Researcher: The target is a Group-specific protein from Flavobacterium: MNERWKYQLKTGGLWGVLMIVFSILFTLKEKPLEVQLTSPNFYIRSLVYLLAGTFILGYFNWKAKKKAEENKK

The starting design is an 84-residue minibinder: SREAAKAETKDLIRLTIEAYFATNFFDFFVIKEAEEELAAAEGDEDEVEMIEDYIKDLKANQDMFNNIIIGAHLTLLKIRPALN

Backbone model:
């Protein structure tokens, strides 16, 4: 896609994936992996983490990257 | 009820711990790349300053975002907890 989109996915999406991974790991003591993966609540939270990470965290990080690039001039 | 408040507190603590670990691993992967660029820029004071400002902004953005996520969860816990 374009450079902004790739950067937002890389930085914000990575955070979302990490949140999902740690959410699974910290819940394993209460629920087996199979129970977690069949829960609708898990998929809703995972979607929120991915969207918030990509569009909020990734956007602000993109702005920081563009600011740094402008300062090179 | 106290039982509900305890359950909500436990959920908030878990969210905070999850965000803490996600942030630390995020820093390790993303900020490490920027620090490698900083090391490669050694000798160019303008580029070093630019990359240091970039790293500072990344860390500030992560802190702001974690506060937004935790604050949103706290707000959801407080919305109409006893009003009915």
């Amino acid at each position: 896609m374009n450079e902004r989109w790739k950067y937002q996915l890389k930085t914000g999406g990575l955070w979302g994936v990490l949140m999902i991974v740690f959410s699974i790991l910290f819940t394993l003591k209460e629920k087996p992996l199979e129970v977690q993966l069949t829960s609708p609540n898990f998929y809703i939270r995972s979607l929120v983490y991915l969207l918030a990470g990509t569009f909020i965290l990734g956007y602000f990080n993109w702005k920081a990257k563009k600011k740094a690039e402008e300062n090179k001039k | 009820s106290r039982e509900a408040a305890k359950a909500e507190t436990k959920d908030l603590i878990r969210l905070t711990i999850e965000a803490y670990f996600a942030t630390n691993f995020f820093d390790f992967f993303v900020i490490k790349e920027a620090e490698e660029e900083l090391a490669a820029a050694e000798g160019d004071e303008d580029e070093v300053e630019m990359i240091e400002d970039y790293i500072k902004d990344l860390k500030a953005n992560q802190d702001m975002f974690n506060n937004i996520i935790i604050g949103a969860h706290l707000t959801l816990l407080k919305i109409r907890p006893a009003l009915n």

How does it sit on the target?

Modeller: The structures and the effect of every substitution are inferred from computational predictions, not measured. The binder's first helix lays residues 17, 18, 21, 22 and 25 along a largely hydrophobic patch formed by target Leu18, Met19, Phe22 and Phe26, flanked by salt bridges to target Lys10 and Glu30. Its second helix meets target Trp15 and follows the stretch from target Ala52 to Lys72. This design is the parent until a variant improves on it.

Researcher: What does F21L do?

Modeller: Binder Phe21 rests against target Phe22 and Phe26. With leucine, predicted affinity is essentially unchanged. Leu21 reaches both rings, so an aromatic side chain seems unnecessary here.

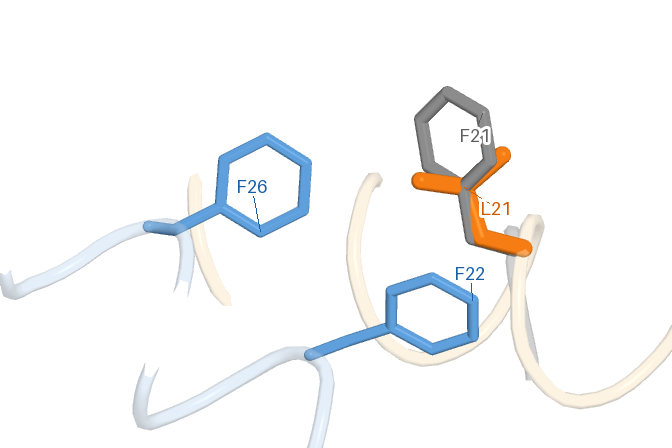
F21L beside target Phe22 and Phe26, with the old side chain gray, the new one orange and target residues blue. The close-ups each come from a single predicted structure, whose polar contacts are dashed; the text counts only contacts that most of the models share.

Researcher: And A22F/N61W?

Modeller: Binder Ala22 sits against target Leu18 and Met19, while binder Asn61, on the second helix, hydrogen-bonds to target Asn61 and the backbone of target Phe60. Predicted affinity decreases sharply. No reliable pose emerges, so crowding by the larger rings is only a guess.

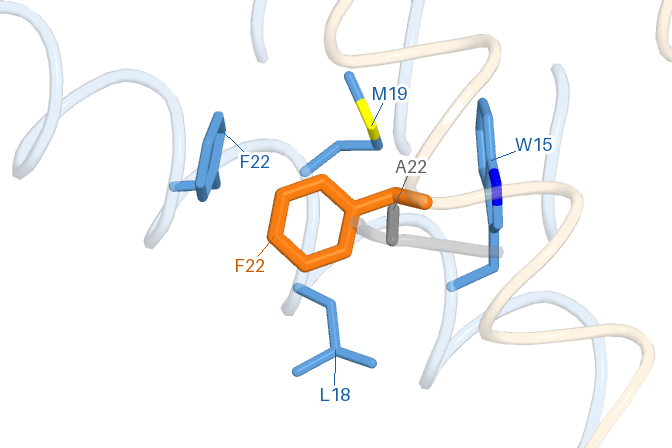
A22F with target Trp15, Leu18, Met19 and Phe22.

Researcher: How about R14L/I17P?

Modeller: Binder Arg14 forms a salt bridge with target Glu30, and binder Ile17 touches target Phe26. The pair is predicted to be harmless. Leu14 has no stable partner, Pro17 still meets Phe26, and binder Ala19 and Phe26 gain contacts with target Met19 and Trp15, respectively. These may offset the lost bridge and proline's usual cost to a helix.

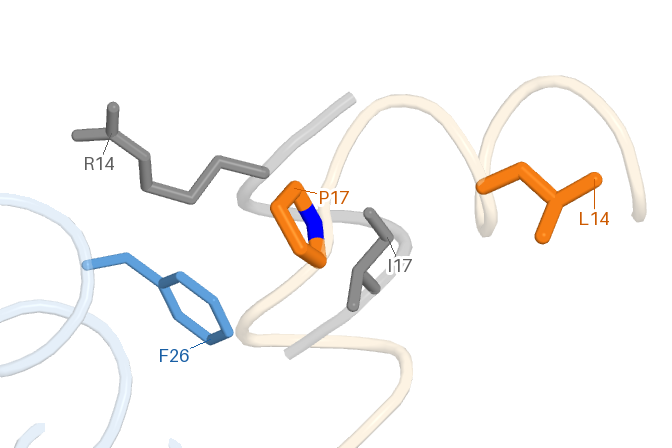
R14L/I17P near target Phe26, with the old binder laid onto the new pose.

Researcher: What happens with E18M?

Modeller: Binder Glu18 lies across target Met19, Phe22, Ser23 and Phe26. Predicted affinity holds steady. Methionine keeps Phe22 and Phe26; binder residues 17 and 21 lose their hold on those rings, while binder Ala19 and Ala22 gain contacts. The shifts may roughly cancel.

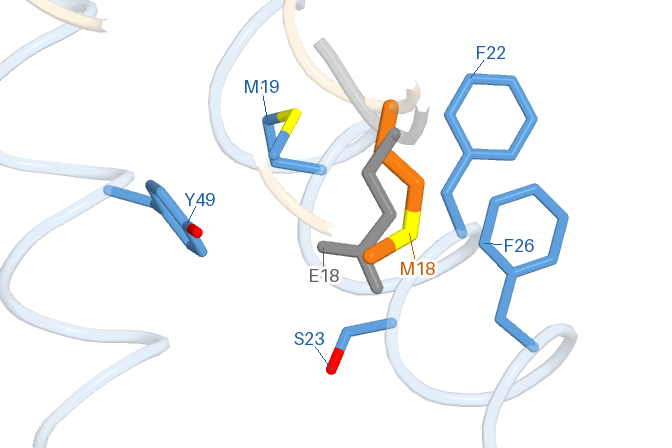
E18M among target Met19, Phe22, Ser23 and Phe26.

Researcher: And A22G/L58Y?

Modeller: Binder Ala22 touches target Leu18 and Met19, and binder Leu58, on the second helix, touches target Asn61. This variant is predicted to be harmful, and its pose is uncertain. Glycine may loosen the helix, or tyrosine may fit poorly.

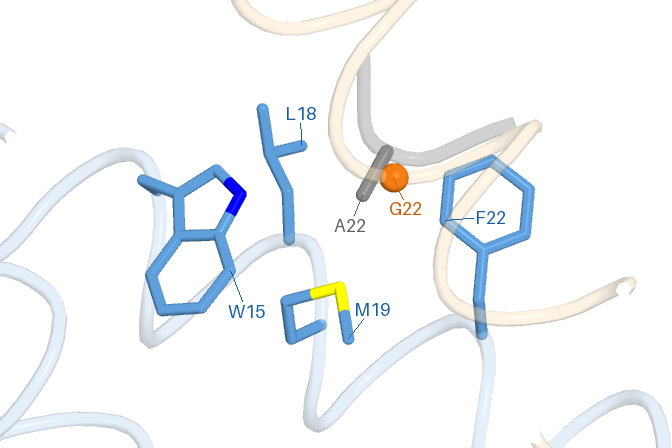
A22G with target Trp15, Leu18, Met19 and Phe22.

Researcher: What about R14K/A60E?

Modeller: Binder Arg14 pairs with target Glu30, whereas binder Ala60 makes no consistent contact. Predicted affinity stays about level. Lys14 trades the bridge for contact with target Phe26 and a hydrogen bond to target Thr27, perhaps an even exchange. Glu60 remains unengaged.

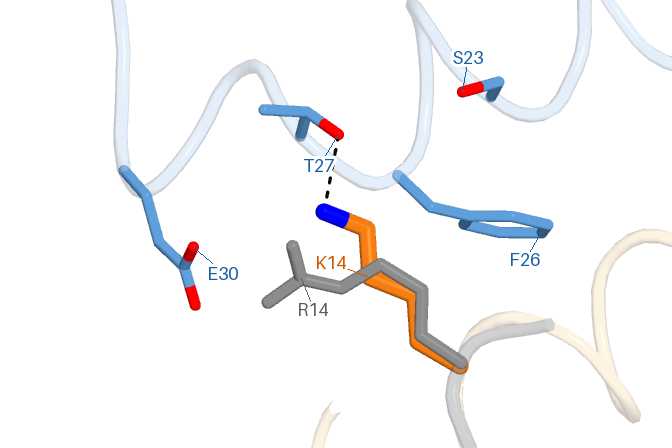
R14K near target Phe26, Thr27 and Glu30.

Researcher: How does F21W fare?

Modeller: It replaces the binder ring lying against target Phe22 and Phe26, and is predicted to be harmless. Tryptophan keeps both partners, suggesting room for hydrophobic side chains of several sizes. The starting design remains the parent.

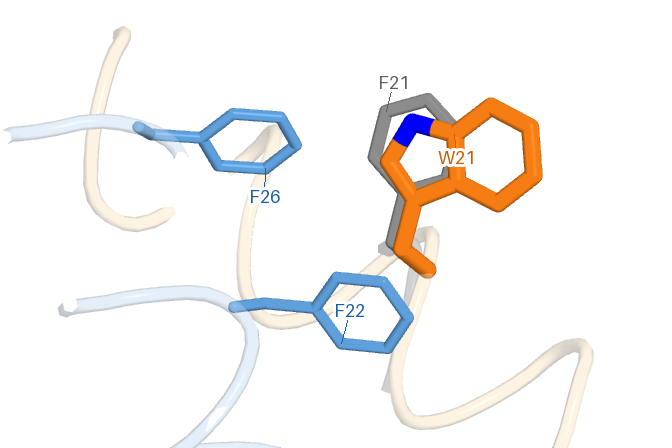
F21W beside target Phe22 and Phe26.

Researcher: And F21L/F26M?

Modeller: Binder Phe21 meets target Phe22 and Phe26, while the binder's own Phe26 touches target Thr11. Predicted affinity increases greatly, and this variant becomes the parent. Leu21 keeps its partners, and Met26 reaches target Thr11, Trp15 and Leu57. Binder Thr23 gains a hydrogen bond to target Trp15 and binder Glu47 a salt bridge to target Lys72, although binder Phe65 loses contacts, including Trp15. Since F21L alone is neutral, F26M probably drives the gain, perhaps because a flexible chain fits where a rigid ring cannot.

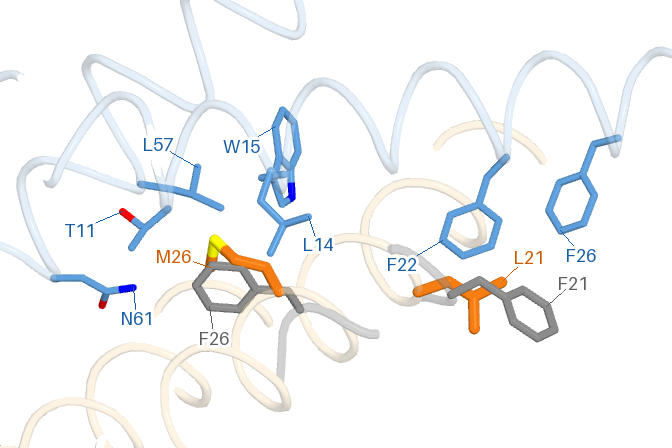
F21L/F26M with target Thr11, Trp15, Phe22, Phe26 and Leu57.

Researcher: What does L15F/F25L do?

Modeller: Binder Leu15 touches target Tyr49, and binder Phe25 touches target Leu18 and Phe22. The pair is predicted to be helpful and is carried forward. Phe15 adds target Met19, Leu25 keeps both partners, and binder Phe65 picks up target Ile56. Broader coverage by Phe15 is a plausible reason, but neither substitution appears alone.

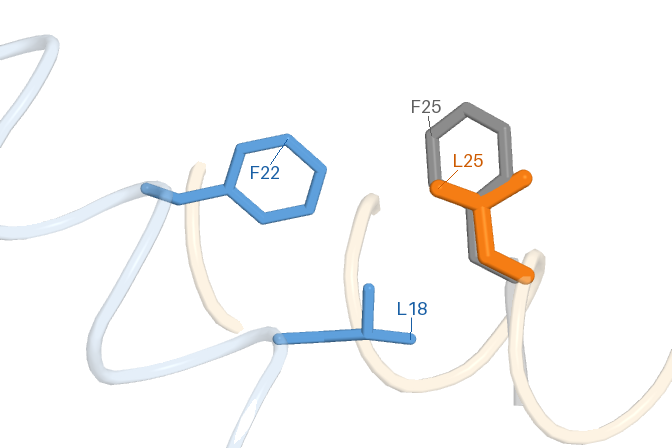
F25L beside target Leu18 and Phe22.

Researcher: How about I17T?

Modeller: Binder Ile17 leans on target Phe26. Predicted affinity increases, so Thr17 joins the parent. It touches the same ring, and binder Phe65 loses target Ile56; these contacts do not explain the gain.

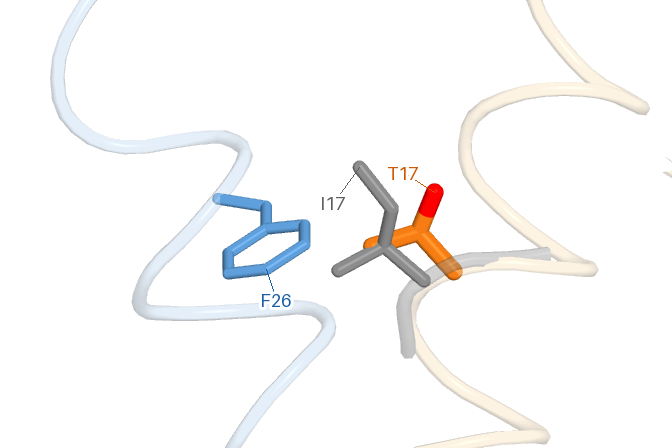
I17T beside target Phe26.

Researcher: And E33D?

Modeller: Binder Glu33 forms a salt bridge with target Lys10. There is little change in predicted affinity, and the parent stays. The shorter aspartate only grazes the lysine, suggesting that this bridge contributes little.

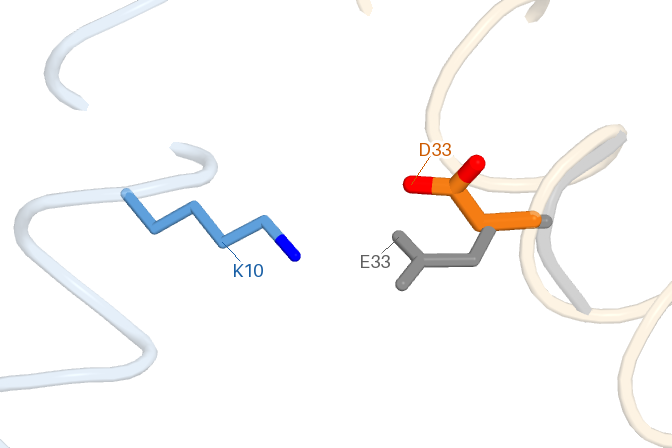
E33D near target Lys10.

Researcher: What about T17V/D53H?

Modeller: Binder Thr17 contacts target Phe26, and binder Asp53, on the second helix, just brushes target Ala68. Predicted affinity decreases steeply. Both replacements keep those contacts, leaving the cause unclear. Valine, like isoleucine, lacks threonine's hydroxyl, but removing the charge at 53 could also matter.

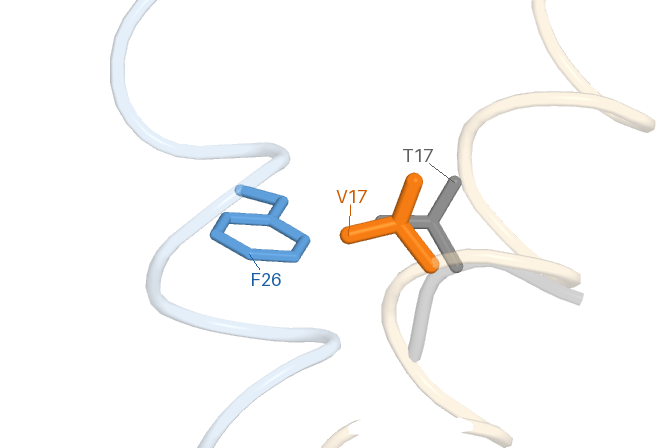
T17V beside target Phe26.

Researcher: What happens with L25Y?

Modeller: In the current parent, binder Leu25 touches target Leu18. Tyrosine is predicted to be harmless, though it is not kept. It also reaches target Phe22, a contact that apparently adds little.

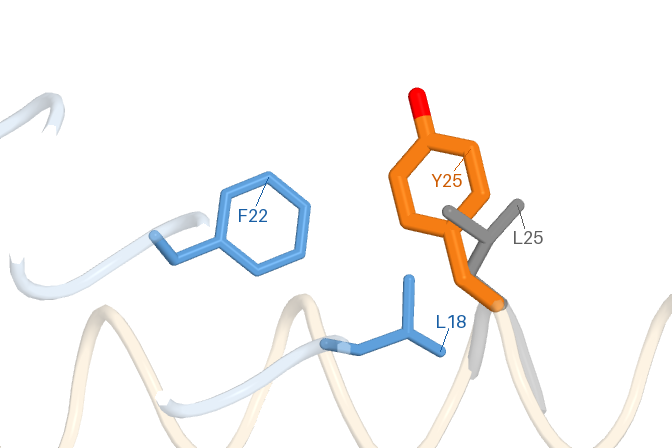
L25Y beside target Leu18 and Phe22.

Researcher: And M26Q/M50E?

Modeller: Binder Met26 nestles against target Thr11, Trp15 and Leu57; binder Met50, on the second helix, lies along target Ala68, Glu69 and Lys72. The pair is predicted to be very harmful. Gln26 hydrogen-bonds to the backbone of target Thr11 and touches Leu14 and Trp15, but loses Leu57. Glu50 keeps its neighbours while bringing negative charge close to target Glu69, and binder Glu47 loses its salt bridge. Poorer hydrophobic packing, repulsion or both could be responsible.

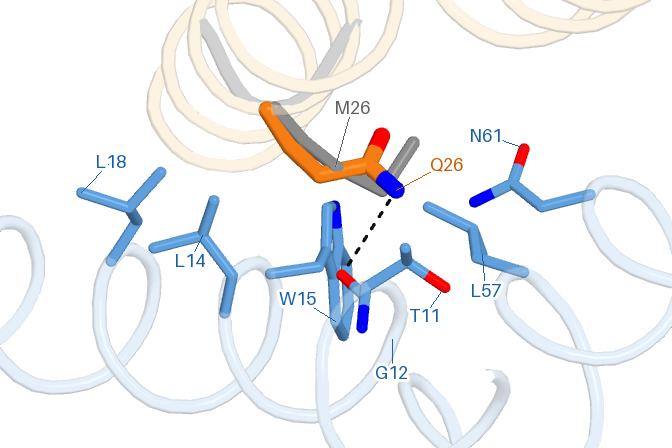
M26Q among target Thr11, Leu14, Trp15 and Leu57.

Researcher: How does E18W/A19T fare?

Modeller: Binder Glu18 spans target Met19, Phe22, Ser23 and Phe26, and binder Ala19 skims target Trp15 and Met19. Predicted affinity decreases markedly. The new residues keep those partners, but binder Lys10 loses its bridge to target Glu30, and binder Arg14 and Thr17 lose target Phe26. Added bulk may lift that end of the helix, though neither substitution can be singled out.

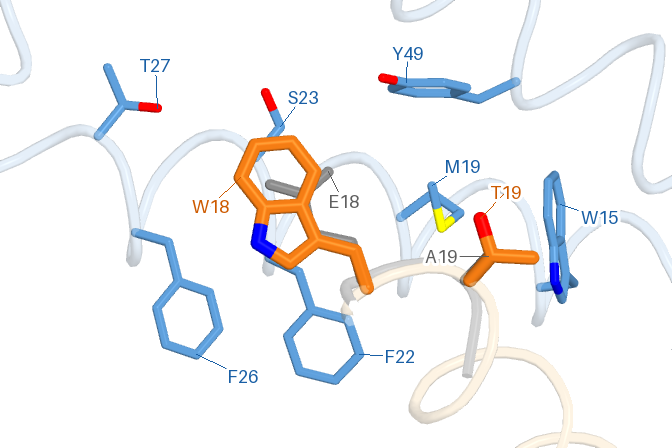
E18W/A19T with target Trp15, Met19, Phe22, Ser23 and Phe26.

Researcher: What does V30N do?

Modeller: Binder Val30 sits against target Thr11. Asparagine is predicted to be harmful. It keeps that contact and adds a hydrogen bond to the Thr11 backbone; elsewhere, binder Met26 gains target Leu14 and binder Leu58 loses target Ala64. The new bond may not repay the cost of taking an amide out of water.

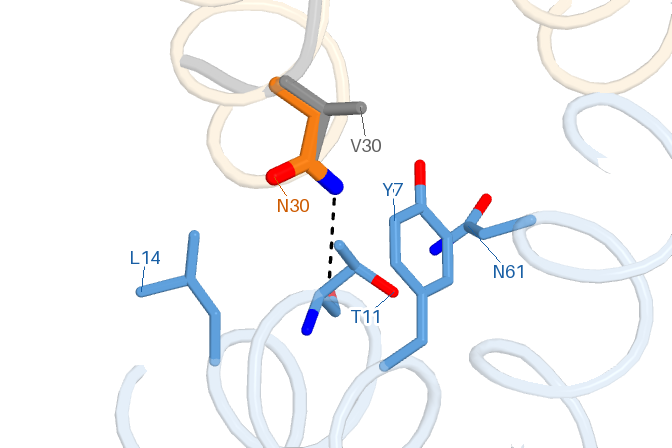
V30N near target Tyr7, Thr11 and Leu14.

Researcher: And A19M/N61Y?

Modeller: Binder Ala19 lightly touches target Trp15 and Met19, while binder Asn61 rests on target Phe60 and hydrogen-bonds to its backbone. Predicted affinity decreases. The methionine engages both neighbours more fully, and the tyrosine meets target Phe60, Lys63 and Ala64 without that hydrogen bond. Its loss may outweigh the extra packing, but bulk at 19 is another candidate.

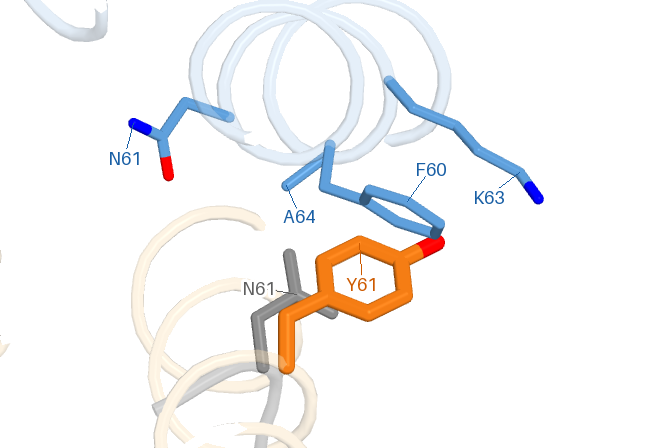
N61Y with target Phe60, Lys63 and Ala64.

Researcher: How about R14T?

Modeller: Binder Arg14 now touches target Phe26 as well as pairing with target Glu30. Predicted affinity is about the same, and the parent is retained. Threonine keeps only Phe26, again suggesting that this salt bridge is dispensable.

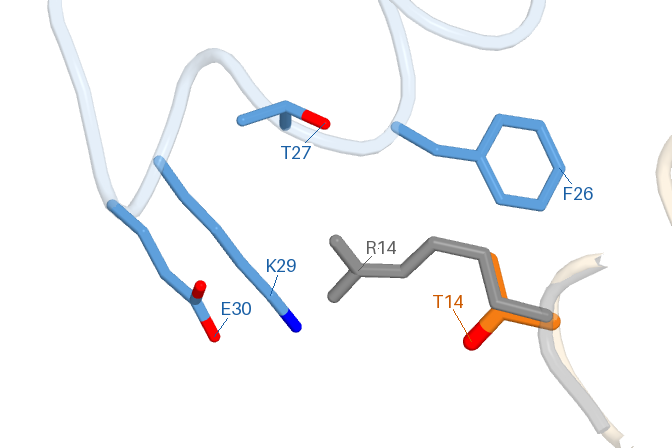
R14T near target Phe26 and Glu30.

Researcher: What about L58N?

Modeller: Binder Leu58 lies against target Asn61 and Ala64. The substitution is predicted to be harmful. Asn58 hydrogen-bonds to target Asn61, but both it and binder Asp57 lose contact with Ala64. Nonpolar packing seems worth more here than the hydrogen bond.

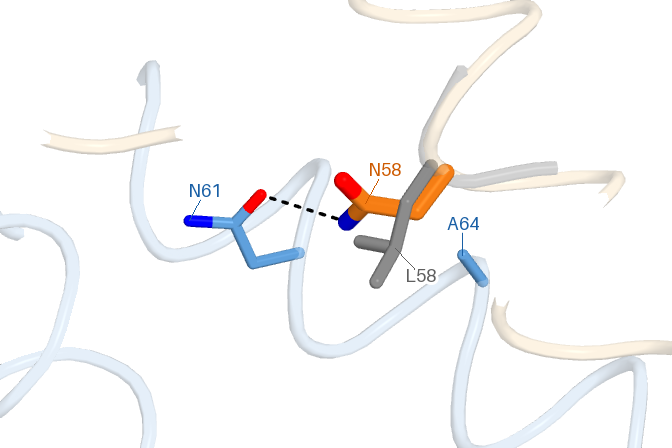
L58N beside target Asn61 and Ala64.

Researcher: Which design ranks best overall?

Modeller: The one carrying L15F/I17T/F21L/F25L/F26M. Its predicted affinity is far above the starting design's, and its interface is modelled with confidence.

Its sequence is: SREAAKAETKDLIRFTTEAYLATNLMDFFVIKEAEEELAAAEGDEDEVEMIEDYIKDLKANQDMFNNIIIGAHLTLLKIRPALN

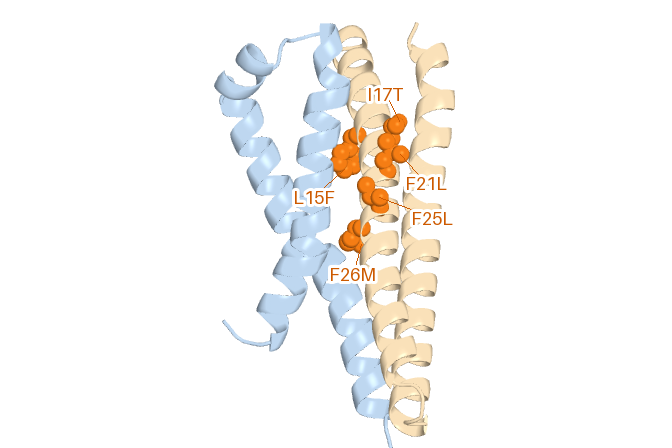
The whole final complex, with the target pale blue, the binder pale orange and side chains that differ from the start as orange spheres.

Researcher: So what does this target want from a binder?

Modeller: The predictions favor well-fitted, mostly nonpolar packing. On the binder's first helix, that means methionine at 26 against target Thr11, Trp15 and Leu57, and valine over asparagine at 30. Binder position 17, beside target Phe26, is an exception, preferring threonine to isoleucine. Phenylalanine at 15 is favored together with leucine at 25. Binder positions 21 and 25 cover the patch around target Leu18, Phe22 and Phe26, and accept either leucine or an aromatic ring.

On the second helix, the predictions favor leucine at 58 against target Asn61 and Ala64. They also support keeping binder Met50 and Asn61, and the small Ala19 and Ala22 on the first helix, although that evidence comes only from paired substitutions. The salt bridges from binder positions 14 and 33 each appear optional.

The predictions disfavor swapping nonpolar interface residues for amides, even when a hydrogen bond forms. With less certainty about the cause, they also argue against negative charge beside target Glu69, enlarging binder residues 18 and 19 together, and the T17V/D53H pair.